The starting design is a 115-residue nanobody, modelled with all three CDR loops against a patch of helices, strands and loops on a bacterial methylmalonyl-CoA epimerase. Every structure and effect described here is a prediction from a structural model, plausible but not verified by measurement.

Target sequence: MVKKVDHIAIAVKDIEQATTFYKQLGLDVSAVEEVPDQKVRVAFIPIGETHIELVEPMSKDSPISAFLEKRGEGLHHICLETDQIDHTVEHLQEQGVRMIDKSPRTGSRQTRIAFVHPKANAGVLTELVEHPDDKQSH

Starting design: QVQLQESGGGLVQAGGSLRLSCAASGSTLGDFILTWYRQAPGKQREWVATMLWFGSKSYASSVEGRFTLSRDNAKNTVYLQMNSLKPEDTAVYYCNLYVDLADYWGQGTQVTVSS

A model of the two together, with the target as the first chain:
Amino acid sequence: MVKKVDHIAIAVKDIEQATTFYKQLGLDVSAVEEVPDQKVRVAFIPIGETHIELVEPMSKDSPISAFLEKRGEGLHHICLETDQIDHTVEHLQEQGVRMIDKSPRTGSRQTRIAFVHPKANAGVLTELVEHPDDKQSH
Amino acid sequence: QVQLQESGGGLVQAGGSLRLSCAASGSTLGDFILTWYRQAPGKQREWVATMLWFGSKSYASSVEGRFTLSRDNAKNTVYLQMNSLKPEDTAVYYCNLYVDLADYWGQGTQVTVSS
């Protein structure tokens, strides 16, 4: 079912300021990438089989700017990897868990994703992801 | 207090278009989830479309490709553009807004699609 934490996304006002803490912990930080379609800049910090994503707005009209104004810097969402997203989503609905996505949809890089409503997890937006199966490439 | 005002419903012929609005007051839309539902007479309320604050959007398979969500942050408003309307789209459309750890509902707006 759920295999691991895929990533944790943190909304920040300034990626370079925010990366200081992680570098002080001895972690590697990726180059900053721009994602114009989402109006954000991102940096990735690999930690074992998971990573931290730092998300900074590119402009005042970015949704992340509105988030920062209302909530401040901090946790934006967590993402959990499952190897059976259809089963996971169906199971959660059978258990009465409030879902944003009642069936999986296409995410980036051929992933399949579904969001769990924050009310189900102490106010935390939770994403489920299934990565493409690489075994067929043998 | 958060208040929602839905608008844009009406009567339209099949193949036509309508744009529904859900305008919020009493909170800013910085960390919201806005969901459109619809309910036809004698049927259960069904999910139509959802927008998250960071721009992620999802649609029911019955409306995907025909309905589009958008937002205007300055007006605290989310829109549902409904194109290529069919008689089976006839329903009362409701918006739900989750913000500040609570759910808020509009009164609904009637959409009627004649054949």

Numbering runs sequentially along each chain and follows no antibody scheme. In CDR2, binder Leu52, Trp53 and Phe54 cover a largely hydrophobic surface formed by target Phe67, His76, Ile100, Phe115 and Leu125, while binder residues 56 to 58 run alongside target Arg105. Binder Ile33 and Tyr98 rest against target His117 and Pro118. Binder Asp31, Asp100 and Asp103 form salt bridges with the target's lysines and arginines. Each new design is compared with the best so far, called the template.

Mutant Gly30Phe, Asp31Tyr and Phe54Leu; predicted target binding is greatly diminished. In the template, binder Gly30 grazes the target helix around Phe67, Asp31 pairs with target Lys70 and Arg71, and Phe54 lies against target His76, Phe115 and Leu125. The mutant has no reliable pose. Crowding, lost charge pairing and the missing ring are all possible causes. The starting design remains the template.

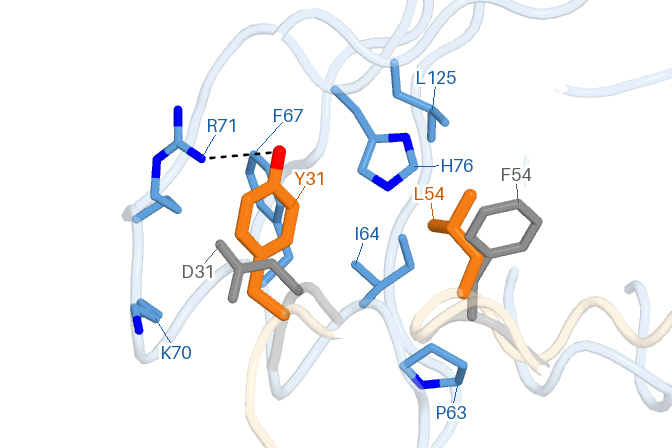
Asp31Tyr and Phe54Leu, with old side chains in gray, new ones in orange, and target residues including Phe67, Lys70, Arg71 and His76 in blue. The close-ups each come from a single predicted structure, whose polar contacts are dashed; the text follows the consensus of the predictions, so the two can differ.

The Trp53Phe, Gly55Asp and Lys57Thr changes seem to help predicted binding. Binder Phe53 gives up tryptophan's hydrogen bond to target His76 but still packs against it, Phe67 and Leu125, suggesting that the packing is what matters. Binder Asp55 reaches target Pro63, where glycine has no steady contact. Position 57 bonds to target Arg105 through its backbone, which threonine does too, while binder Leu52 loses touch with target Leu125. No single replacement can be credited, and all three enter the template.

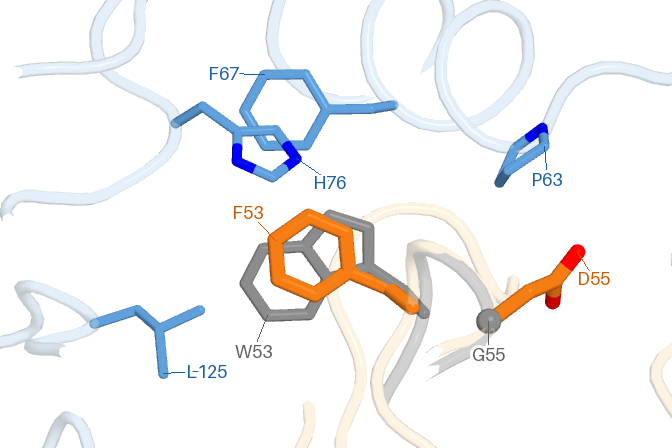
Trp53Phe and Gly55Asp beside target Pro63, Phe67, His76 and Leu125.

Swap in Asp31Phe and Leu101Arg and the nanobody ends up a stronger binder in the model. Position 31 loses its salt bridges to target Lys70 and Arg71, but the new ring lies against Phe67 and Arg71 and extends to Pro118. Burying nonpolar surface may be worth more here than charge pairs that compete with water. Binder residue 101 only skims the loop around target Gly123, before and after. That points toward Phe31, though its effect is not isolated. Both replacements are carried forward.

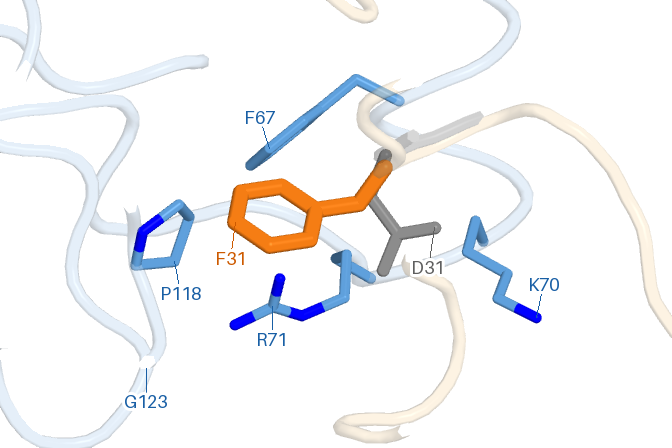
Asp31Phe among target Phe67, Lys70, Arg71 and Pro118.

Ser56Trp with Asp100Glu, within the binding region, strongly disfavors predicted binding. Binder Ser56 hydrogen-bonds to target Arg105, whereas tryptophan bonds to target Asp101 and packs against it, Arg105, Ile113 and Phe115. Binder Glu100 keeps the salt bridge to target Lys70, and binder Trp47, Thr50 and Leu52 gain contacts as well. This fuller interface does not explain the decline, although the serine's lost bond may matter. The template is unchanged.

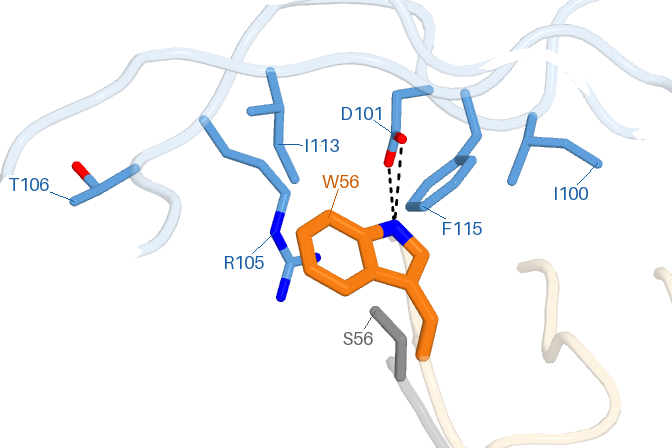
Ser56Trp with target Asp101, Arg105, Ile113 and Phe115.

Computed against the template, Leu52Asn with Phe53Asn is strongly negative for binding. Binder Leu52 covers target Ile100 and Phe115, and Phe53 covers target Phe67, His76 and Leu125. With the asparagines, the model cannot place the nanobody with confidence. Amides are costly to bury without hydrogen-bond partners, so they probably suit this greasy surface poorly. Neither is kept.

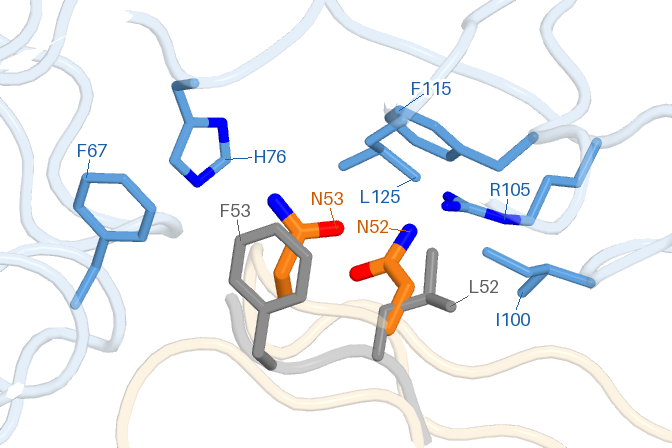
Leu52Asn and Phe53Asn facing target Phe67, His76, Ile100, Phe115 and Leu125.

Mutant Thr28Val and Arg101His; modelled target binding is sharply diminished. In the template, binder Thr28 only brushes target Lys70, and Arg101 only brushes target Ala122 and Gly123. The mutant nevertheless has no dependable pose, which such light contacts do not explain. The template stands.

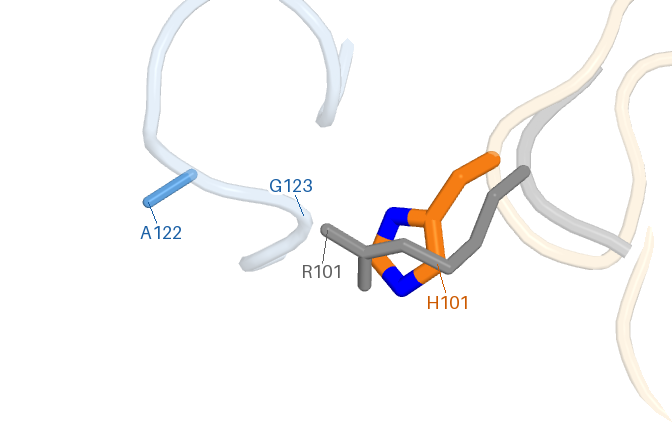
Arg101His near target Ala122 and Gly123.

The Leu52Ile and Ser58Thr changes seem to help binding in the model. Binder Ile52 meets target Ile100 and Phe115 just as leucine does, and Thr58 takes over serine's place against target Arg105. Both new side chains branch at the beta carbon, which tends to favor an extended backbone and might steady the strands around the CDR2 turn. The contacts themselves show no reason for the gain. Both replacements join the template.

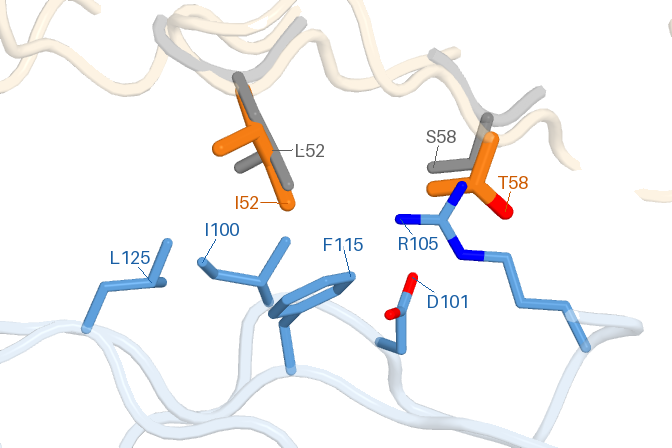
Leu52Ile and Ser58Thr with target Ile100, Asp101, Arg105 and Phe115.

Swap in Leu29Tyr and Thr57Asn and the design is predicted to be a much weaker binder. Binder Leu29 makes glancing contact with target Ala66, and Thr57 holds target Arg105 through a backbone bond that asparagine could in principle keep. No trustworthy pose emerges, so an altered loop shape is only a guess. Both replacements are dropped.

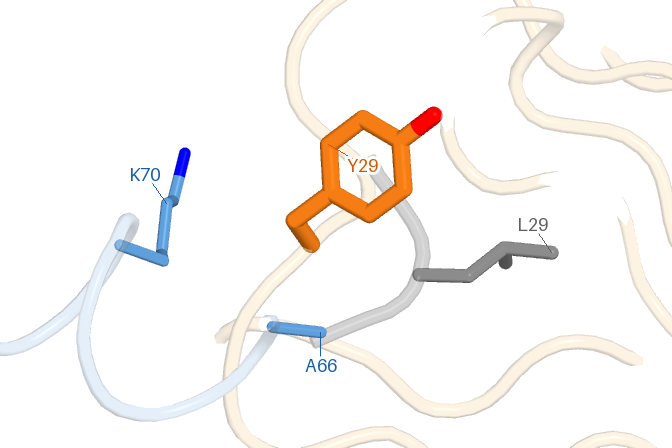
Leu29Tyr near target Ala66 and Lys70.

Together, Ser27Lys, Thr28Gly and Val99Leu have a roughly neutral influence on predicted binding. Binder position 27 loses its hydrogen bond to target Lys70, position 99 loses a faint contact with that lysine, and position 28 still grazes it. The salt bridge from binder Asp100 and the packing of Thr58 also go. In exchange, binder Phe31 reaches target Leu125, Thr50 meets target Ile100, and Asn96 bonds to target Arg98. Gains and losses may cancel, and the template stays as it is.

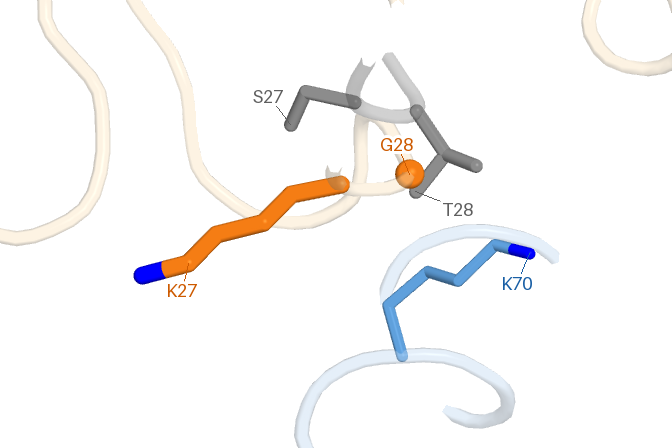
Ser27Lys and Thr28Gly beside target Lys70.

Computed against the template, Ile33Phe with Val99Pro comes out heavily negative for binding. Binder Ile33 fits against target Ile100, His117 and Pro118, while Val99 hardly reaches target Lys70. The design has no secure placement. The ring may be too large for the isoleucine's space, or proline may distort CDR3, and neither is adopted.

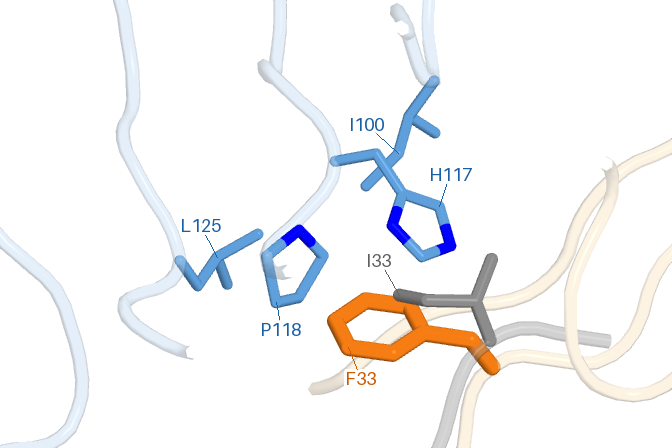
Ile33Phe, laid onto the template's pose, with target Ile100, His117, Pro118 and Leu125.

Mutant Gly30Ser and Tyr98Phe; expected target binding is greatly diminished. Binder Gly30 lightly touches target Ala66, Phe67 and Lys70, and Tyr98 lies along target His117, Pro118 and Lys119. Small as they are, the replacements leave the pose uncertain. Position 30 may need glycine's size or backbone freedom, which would also fit the earlier Gly30Phe design, but the missing tyrosine hydroxyl could equally contribute. The template is retained.

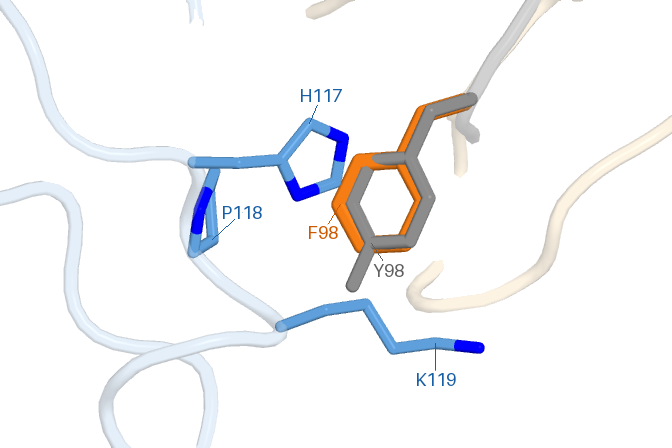
Tyr98Phe alongside target His117, Pro118 and Lys119.

The Thr28Leu and Asp55Tyr changes seem to hurt predicted binding badly. In the template, binder Thr28 skims target Lys70 and Asp55 rests on target Pro63; the new design finds no convincing pose. Tyrosine adds bulk and removes a negative charge facing a basic site. Alternatively, position 28 may dislike hydrophobic side chains, since valine and leucine both appear in poor designs and glycine in a neutral one. Neither replacement is kept.

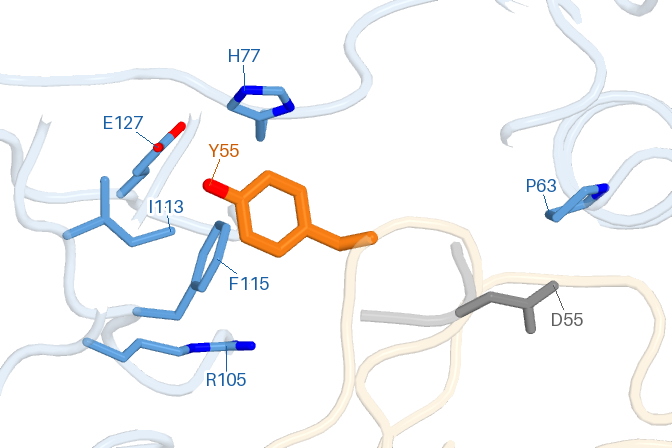
Asp55Tyr, laid onto the template's pose, with target residues including Pro63, His77, Arg105 and Phe115.

Swap in Ser56Leu and Tyr98His and the modelled nanobody ends up a far weaker binder. Leucine cannot make a side-chain hydrogen bond to target Arg105 as serine does, and histidine offers a smaller, more polar ring to target His117, Pro118 and Lys119. Either could account for the lack of a settled pose. The template does not change.

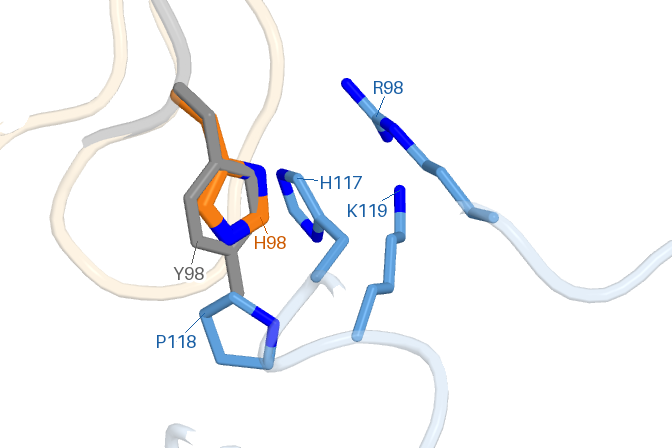
Tyr98His with target Arg98, His117, Pro118 and Lys119.

Phe53Leu with Asp55Met, both within CDR2, strongly disfavors computed binding. The pair removes the aromatic ring that meets target Phe67, His76 and Leu125, along with the short acidic side chain on target Pro63. The resulting pose is too uncertain to read. Hydrophobicity alone may be insufficient at binder position 53, or Asp55 may be the important loss. The template keeps both of its residues.

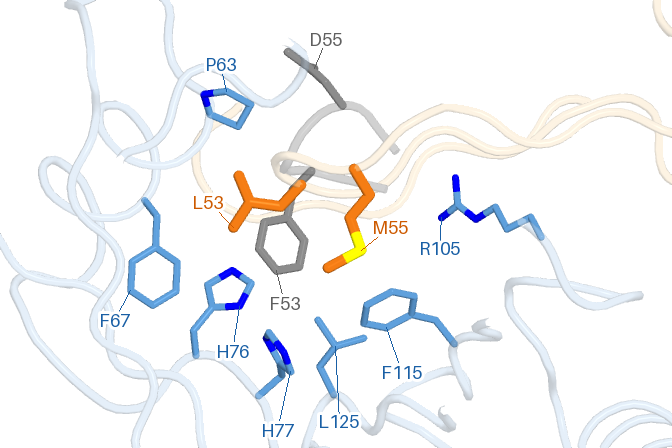
Phe53Leu and Asp55Met among target residues including Pro63, Phe67, His76 and Leu125.

Computed against the template, Phe31Asp, Ser56Leu and Thr58Ile are strongly negative for binding. Binder Asp31 restores the salt bridges to target Lys70 and Arg71 but gives up Pro118. Binder Leu56 packs against target Arg105 and Phe115 without serine's hydrogen bond, and Ile58 spreads across target Ile100, Asp101 and Arg105. Binder Thr28 and Trp47 also gain contacts. These additions apparently fail to offset the lost ring, the lost bond or the extra bulk, and the design is set aside.

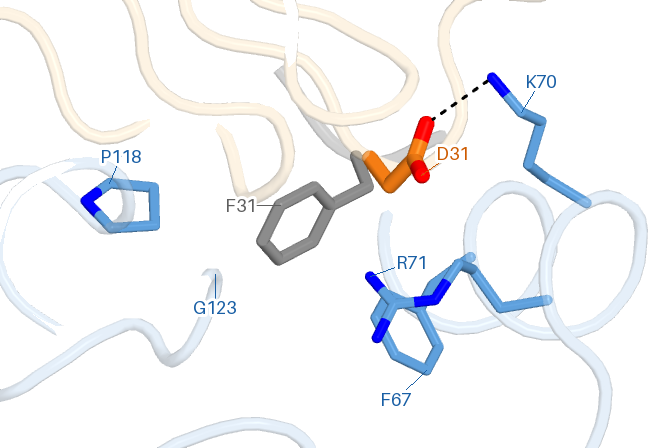
Phe31Asp among target Phe67, Lys70, Arg71 and Pro118.

The best design carries Asp31Phe, Leu52Ile, Trp53Phe, Gly55Asp, Lys57Thr, Ser58Thr and Leu101Arg. Its interface is modelled with confidence, and it is predicted to bind far better than the starting design.

Final design: QVQLQESGGGLVQAGGSLRLSCAASGSTLGFFILTWYRQAPGKQREWVATMIFFDSTTYASSVEGRFTLSRDNAKNTVYLQMNSLKPEDTAVYYCNLYVDRADYWGQGTQVTVSS

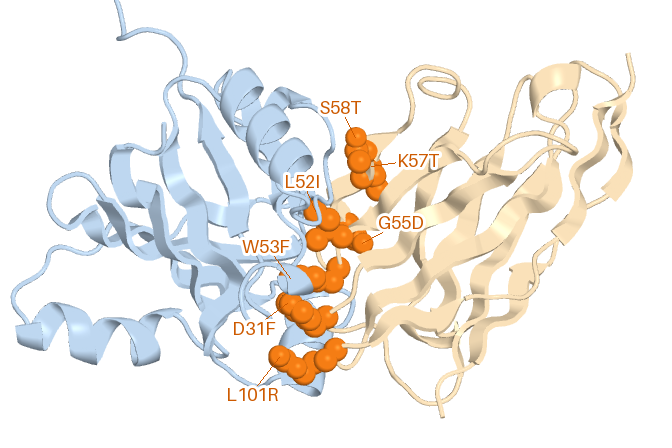
The whole final complex, with the target in pale blue, the binder in pale orange and side chains that differ from the start as orange spheres.

The predictions favor a binder with a hydrophobic center: phenylalanines at 31, 53 and 54 covering target Phe67, His76, Phe115, Pro118 and Leu125, isoleucines at 33 and 52 against target Ile100, and Tyr98 along target His117 to Lys119. Around it they favor short polar side chains, with Asp55 on target Pro63 and Ser56, Thr57 and Thr58 along target Arg105. Binder Asp103 pairs with target Arg98 and Lys119, while the bonds from Ser27 and Asp100 to target Lys70 appear exchangeable for other contacts.

Because replacements always come in groups, each preference is an inference. The predictions argue against polar residues at binder positions 52 and 53, losing the rings at 31, 53 or 54, adding bulk at 30, 33 or 56, and replacing Asp55 or Tyr98. They also warn against choosing a side chain simply because it touches more of the target.